User: What chemical problem does this site pose for a binder?

Advisor: The target, a bacterial nucleotidyltransferase domain-containing protein, presents greasy helical surfaces bordered by charged side chains and exposed strand edges. A binder has to cover the nonpolar parts while satisfying the polar groups it takes away from water. All structures and outcomes here are computed predictions, with nothing measured in an assay.

User: The target sequence is: MVRELEKLHSAGLVTASRQGNQIHYQANPDNPVFLELVAIVRKTFGIADHLRAALMPFSDRLQQAFIYGSIAKGTANTSSDIDLMLIGEGVSYSEVMERMIPLEELLGRTINPTLYSPADWVAKLKAGNSFVLRVNEQDKIKII

The starting design, a 63-residue minibinder, is: RPRRLYTLEKTYGGHEFVLTFDEDSGEIVIKASSSDEEAREVGREFFAQLFRPLFRRRRRRRQ

Structure prediction before any mutation:
Amino acid sequence: MVRELEKLHSAGLVTASRQGNQIHYQANPDNPVFLELVAIVRKTFGIADHLRAALMPFSDRLQQAFIYGSIAKGTANTSSDIDLMLIGEGVSYSEVMERMIPLEELLGRTINPTLYSPADWVAKLKAGNSFVLRVNEQDKIKII
Amino acid sequence: RPRRLYTLEKTYGGHEFVLTFDEDSGEIVIKASSSDEEAREVGREFFAQLFRPLFRRRRRRRQ
Repeated sequence: MVRELEKLHSAGLVTASRQGNQIHYQANPDNPVFLELVAIVRKTFGIADHLRAALMPFSDRLQQAFIYGSIAKGTANTSSDIDLMLIGEGVSYSEVMERMIPLEELLGRTINPTLYSPADWVAKLKAGNSFVLRVNEQDKIKII
Repeated sequence: RPRRLYTLEKTYGGHEFVLTFDEDSGEIVIKASSSDEEAREVGREFFAQLFRPLFRRRRRRRQ
């Protein structure tokens, strides 16, 4: 058991149980720090939820959409950019930016979309493109 | 709406996870794509990393 989990359990904030490939944590809503736990969930999960909603109009044309970079690695601060990968067909950069600019204002962060067709993404992986390999190998937050 | 369910799909440490949080009940579920022991241990590390800001170094500083 990791040291941080022991601290949460000892403070009565969470309990844990296992059910197959699932780990269930029960946070105690009566614990004084429960609102801090909720705030963390909103900050981390909220970016993904907002992006998913903004990208919904493109969902039929996108094969993948995910966050990479510092936000996905868990090393971001409050001013870190949102690095967004979009793999799809028939979606233009200007279409995407129309949806991203209002979201930048809402989230207080710059959003950096990168677009590839599925064929170009595969071709760059096969060619050993250093950027595409790096992005493909790191932790990602799935949007689509 | 008085309740909100949050979902995050994320890779961590080479494994895929789906996390859900029910704000109303306080339940957090972490589902790994694999049931092996490594995926389970990595999932615990992911949970700890996610909520690291909740950890305090010195409780006596409150006095």

What does G26P do, in the binder's third strand?

Advisor: It comes out behind the starting design in the prediction. Binder G26 makes a backbone hydrogen bond with target A27, and with proline there is no reliable bound structure. Proline lacks an amide hydrogen and restricts the backbone, so it probably disrupts this strand pairing. Glycine stays.

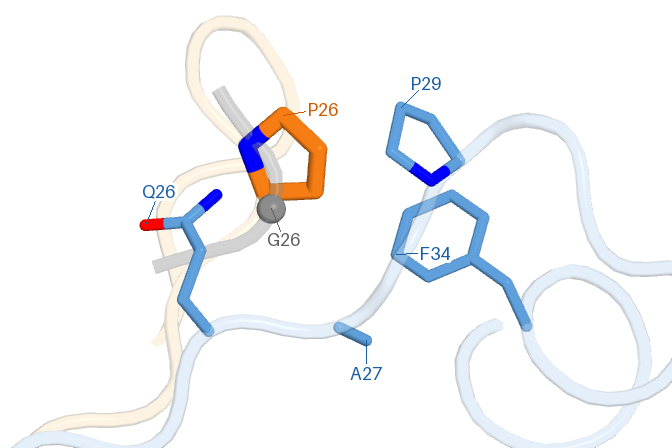
Close-up of G26P near target Q26, A27, P29 and F34, with the old side chain gray, the new one orange and target residues blue. The close-ups each come from a single predicted structure, whose polar contacts are dashed; the text follows the consensus of the predictions, so the two can differ.

User: What about R40Y, in the binder's helix?

Advisor: Predicted affinity is higher. The arginine lies against target R18, putting like charges together. Tyrosine keeps that contact and also reaches target I23, while binder S35 gains a backbone hydrogen bond to R18. Exchanging repulsion for a neutral ring is the likely benefit. This design becomes the current lead.

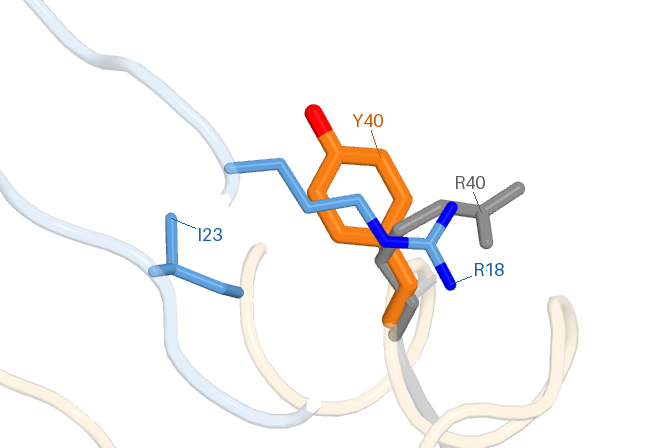
R40Y with target R18 and I23.

User: And F55Y, farther along the helix?

Advisor: The prediction is essentially unchanged. Phenylalanine touches target E4 and L8; tyrosine keeps E4 but trades L8 for contact and a hydrogen bond with target K7. The polar gain may offset the nonpolar loss, and the lead keeps F55.

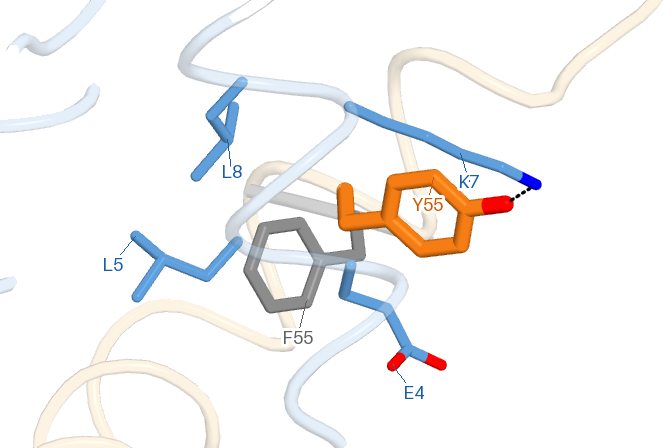
F55Y with target E4, L5, K7 and L8.

User: How does the helix take G43R/Q49W/L50A?

Advisor: That trial comes out far behind in the prediction. In the lead, binder G43 grazes target I23 and Y25, Q49 hydrogen-bonds to the backbone of target K73, and L50 rests on target F45. The variant has no dependable placement. Crowding at position 43 or loss of the hydrogen bond could contribute, but the replacements cannot be judged separately.

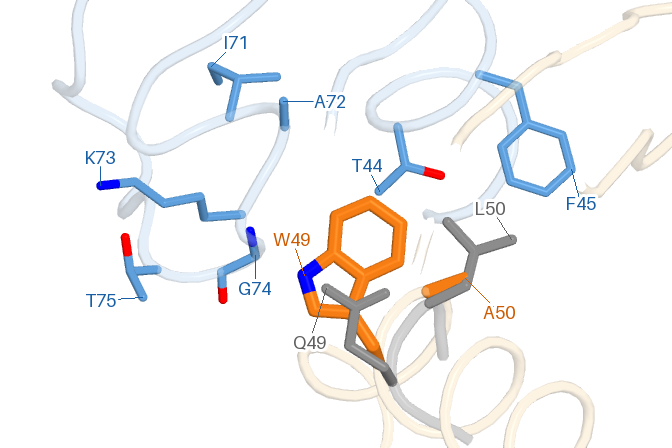
Q49W and L50A with target T44, F45 and I71 through T75.

User: Does R58K, near the helix's end, change anything?

Advisor: Predicted affinity stays level. Neither residue holds a consistent contact with the target, and both are positive, so the interface probably sees little difference. R58 remains.

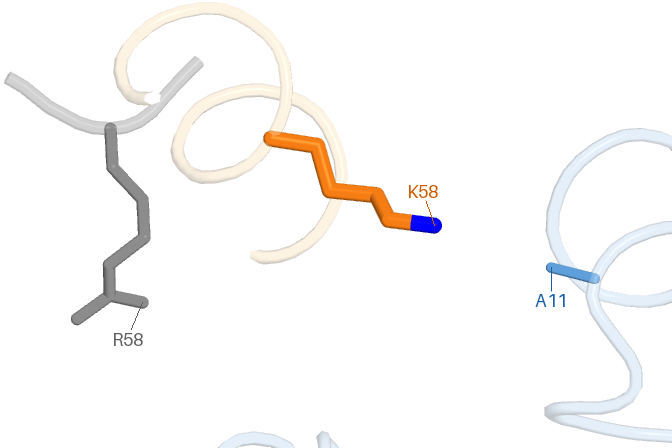
R58K near target A11, with the old binder overlaid on the new pose.

User: What happens with L8S, in the first strand?

Advisor: Predicted affinity is lower. Binder L8 spans target F45 and I141, whereas serine reaches only F45, and binder L50 loses its own contact with F45. A small polar side chain seems to leave this greasy patch underfilled, so leucine stays.

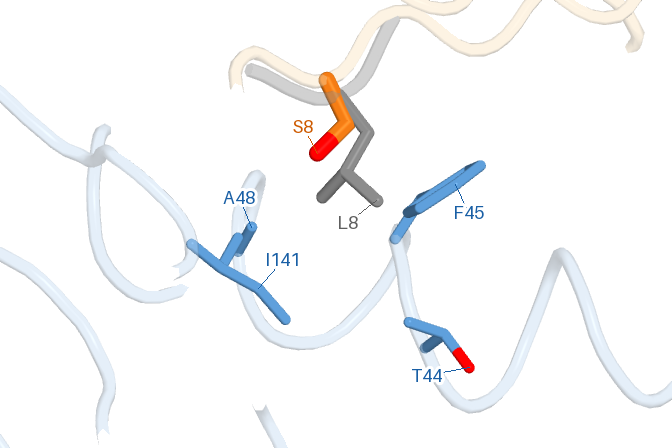
L8S with target T44, F45, A48 and I141.

User: And L54E, back in the helix?

Advisor: It falls far behind the current lead in the prediction. Leucine lies against target E36, L37 and I40. Glutamate makes no lasting contact, and binder L50 again leaves target F45. A carboxylate is costly to bury among hydrocarbons and would be repelled by E36, which plausibly explains the drop.

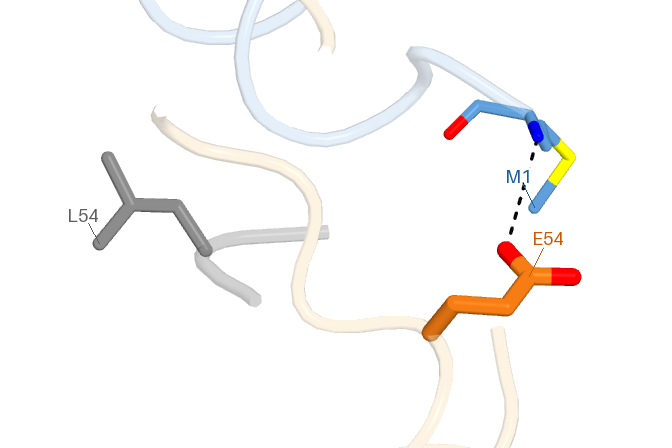
L54E near target M1, with the old binder overlaid on the new pose.

User: What comes of R3N/T11K/L19F, spanning the opening loop and first two strands?

Advisor: Predicted affinity is much lower. Binder position 3 loses its salt bridge with target D49. Position 11 loses its hydrogen bonds to the backbone of target K140, with lysine only brushing D139 and K140. Phenylalanine at 19 still meets target F45, as leucine does. Elsewhere, binder L50 gains target I40, but binder Q49 loses its bond to target K73. The broken strand pairing is a suspect, though this trial cannot isolate it.

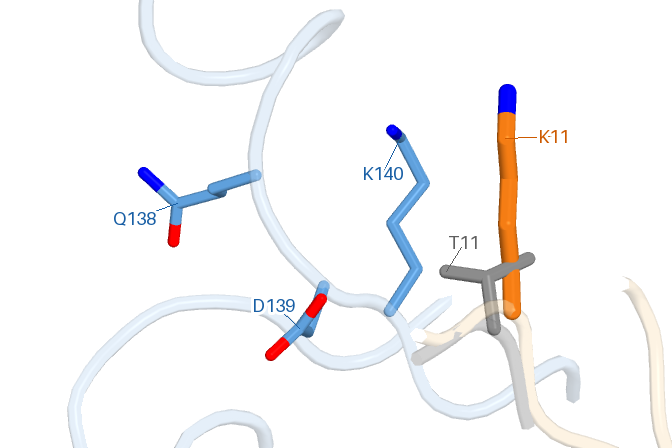
T11K with target Q138, D139 and K140.

User: How about K10R/F21L/E23R, in the first two strands and the following loop?

Advisor: The prediction puts this combination far behind. Binder K10 hydrogen-bonds to the backbone of target A72 and touches I141; arginine instead forms a salt bridge with target D139. Binder F21 covers target F34, L37, V38 and V41, while leucine keeps only V41. Binder E23 touches V38 and pairs with target R42, and arginine gives up both. Binder Y6, L50 and F51 also lose nonpolar contacts. Reduced burial and the charge reversal may both hurt, and none of these replacements is kept.

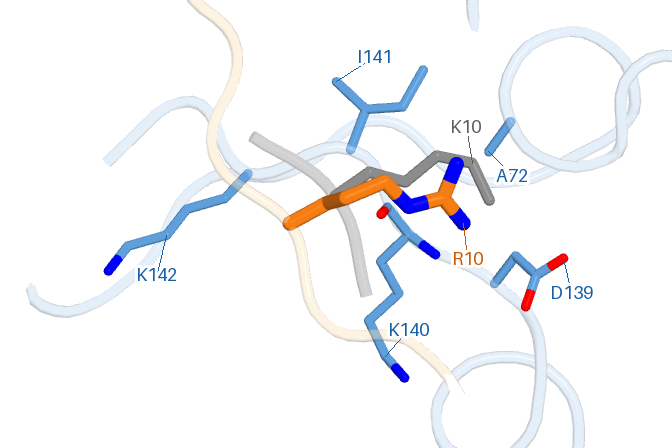
K10R with target A72, D139, K140, I141 and K142.

User: What does R3P do by itself, in the opening loop?

Advisor: It comes out about even in the prediction. Proline gives up the salt bridge with target D49 and finds no stable substitute. That ion pair therefore seems dispensable, which makes its loss an unlikely explanation for the R3N/T11K/L19F result. The lead retains R3.

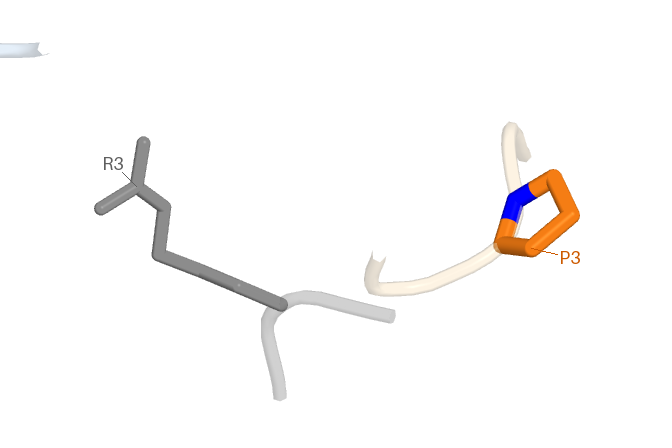
R3P with the old binder overlaid on the new pose and no target residue close enough to draw.

User: And L50S, in the helix?

Advisor: Predicted affinity hardly moves. Serine gives up leucine's contact with target F45 and only skims target I40, while binder S35 picks up target G20. Although the link between L50 and F45 disappears in several trials that fall behind, losing it is apparently not enough to explain them. L50 is retained.

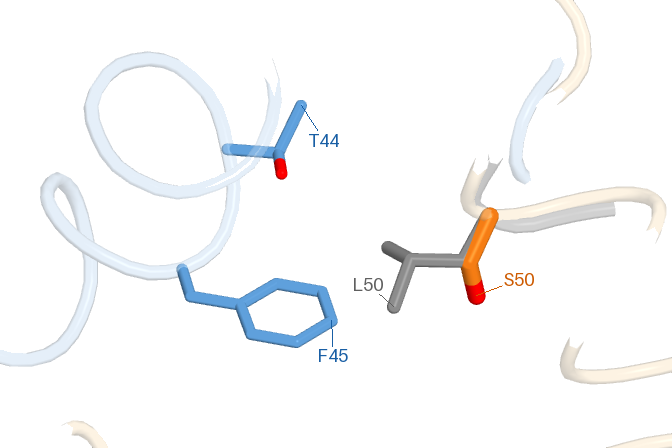
L50S with target T44 and F45.

User: What about L8Y, in the first strand?

Advisor: This replacement comes out behind in the prediction. Tyrosine keeps target F45 and I141 and adds T44, and binder R52 gains a salt bridge with target E4. These contacts do not explain the decline. Taken with serine, the result suggests that leucine's size and shape fit better than either alternative.

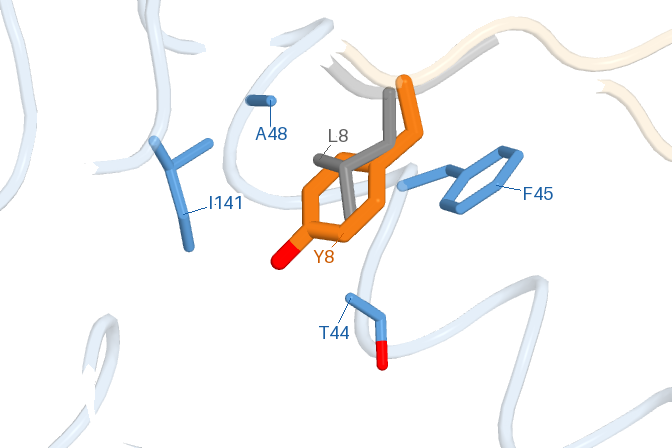
L8Y with target T44, F45, A48 and I141.

User: How does F47I fare, in the middle of the helix?

Advisor: Far lower affinity is predicted. The binder's phenylalanine reaches target L5, V14 and Y25, and isoleucine misses V14. Binder Y6 also loses target V41, and L50 loses target F45. Being hydrophobic seems insufficient here: the ring's reach and flat face may help seat the whole helix. F47 stays.

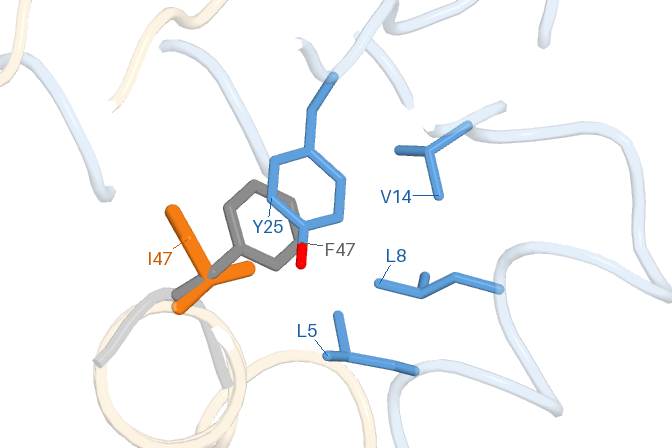
F47I with target L5, L8, V14 and Y25.

User: And R44W, a turn earlier?

Advisor: It comes out well behind in the prediction. Binder R44 touches target L5, but with tryptophan the complex cannot be placed with confidence. A rigid double ring may not fit where a flexible arginine does, though there is no trustworthy structure to confirm that. Arginine stays.

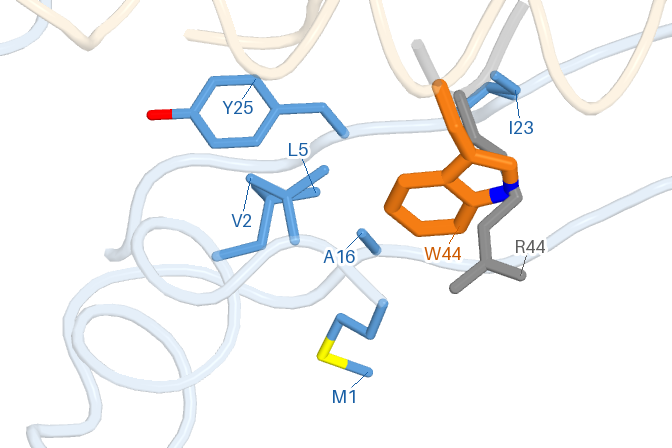
R44W with target M1, V2, L5, A16, I23 and Y25.

User: What follows from L8V/G43L/R58N, across the first strand and helix?

Advisor: Predicted affinity drops steeply. Valine at binder position 8 keeps target F45 but loses I141. Leucine at 43 presses against target I23, which glycine only grazes, and position 58 remains uninvolved. Binder F51 gains target L8, but binder Y6, F21 and E23 lose target V41, L37 and V38, respectively. Both trials that enlarge G43 fall far behind, hinting at limited room, but each includes other replacements.

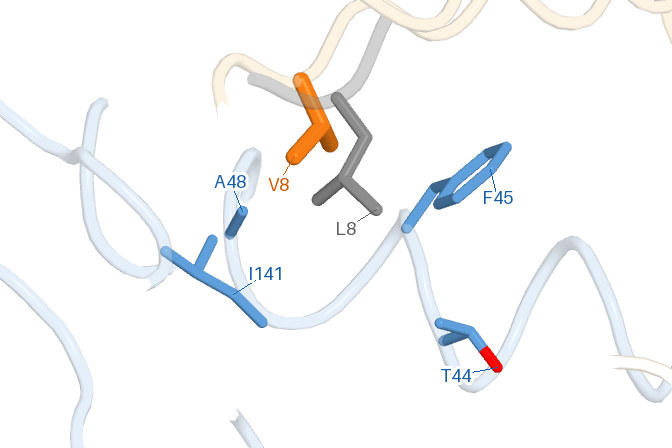
L8V with target T44, F45, A48 and I141.

User: What does Y12M do, at the end of the first strand?

Advisor: It comes out ahead in the prediction. Tyrosine hardly meets target D139, whereas methionine settles against it, and binder Q49 gains contact with target G74. Methionine offers no charge to pair with aspartate, so a closer fit from its flexible chain is the likelier reason. The current lead now carries R40Y/Y12M.

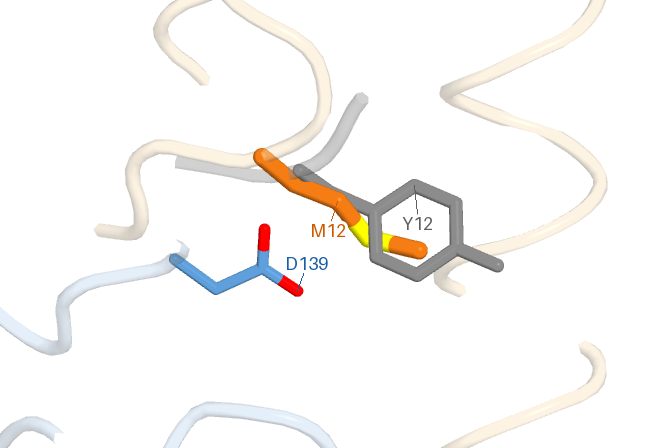
Y12M with target D139.

User: And E9R, in the same strand?

Advisor: Predicted affinity is about the same. The salt bridge with target K142 becomes an encounter between like charges, yet the backbone hydrogen bonding and side-chain contact with K142 persist. Binder T11 also gains a hydrogen bond to the backbone of target K140. Strand pairing appears to matter more than charge here. E9 is kept.

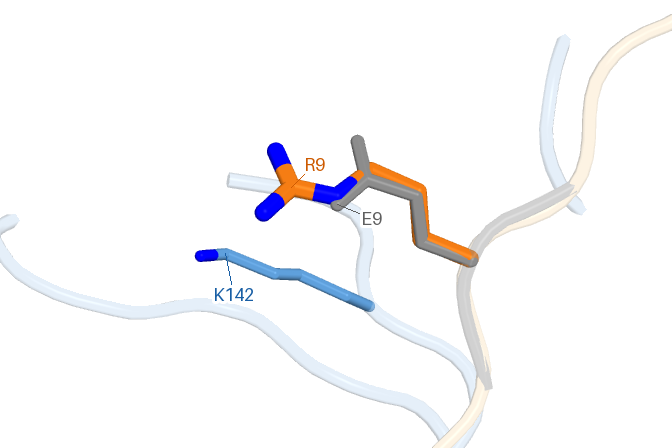
E9R with target K142.

User: How does Y6H/I30V/A48E do, in the first strand, third strand and helix?

Advisor: Together they give higher predicted affinity. Binder position 6 gives up its contact and hydrogen bond with target R42, and histidine lies against V41 and F45. Valine at 30 preserves isoleucine's backbone pairing with target I23 and contact with Y25. At 48, alanine scarcely reaches target M1, while the longer glutamate meets M1 and L5. Better nonpolar coverage may be responsible, but no single replacement can take the credit. All three join the current lead.

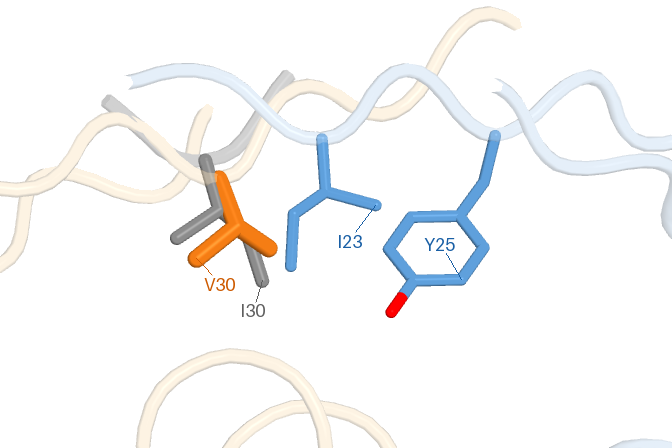
I30V with target I23 and Y25.

User: What about T11V, in the first strand?

Advisor: The prediction shows no real change. Valine preserves the backbone pairing with target K140 and adds contact with K140 and K142, while binder E16 gains a salt bridge to K142. Threonine and valine both branch near the backbone and suit strands, which may explain why pairing survives here but not in the variant containing T11K. T11 stays.

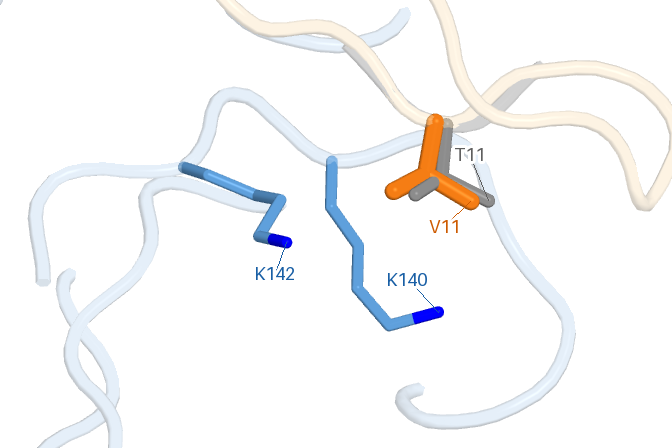
T11V with target K140 and K142.

User: Which design is best overall?

Advisor: The one carrying Y6H/Y12M/I30V/R40Y/A48E, which comes out far ahead of the start in the prediction and has a confidently modelled interface.

Its sequence is: RPRRLHTLEKTMGGHEFVLTFDEDSGEIVVKASSSDEEAYEVGREFFEQLFRPLFRRRRRRRQ

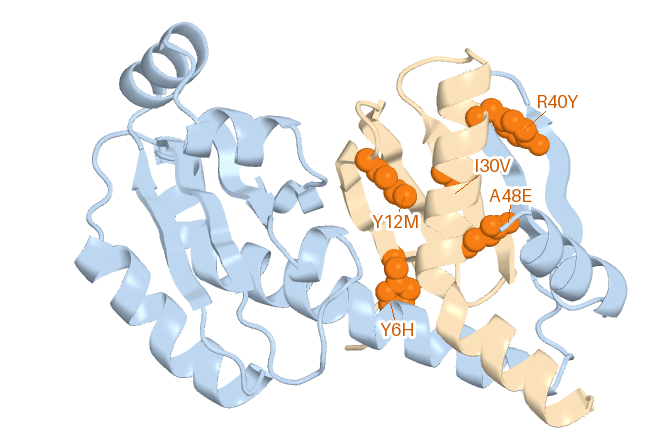
The whole final complex, with the target pale blue, the binder pale orange and side chains that differ from the start shown as orange spheres.

User: So what does this target want from a binder?

Advisor: The predictions favor backbone pairing along both target edges, N21 to A27 and K140 to K142, with glycine at binder position 26 and a strand-friendly residue at 11.

They also favor well-fitted nonpolar side chains: binder L8 against target F45 and I141, F47 against target L5, V14 and Y25, and L54 against target L37 and I40. Binder F21 and F51 cover the helix around target V41, though neither is tested alone. At the margins, they favor a neutral ring at binder 40 beside target R18, methionine at 12 beside target D139, and H6, V30 and E48 as a set. Binder positions 3, 9, 50, 55 and 58 tolerate the single replacements tried.

The predictions argue against proline at binder 26, serine or tyrosine at 8, isoleucine at 47, tryptophan at 44, an acid at 54 and, less certainly, bulk at 43.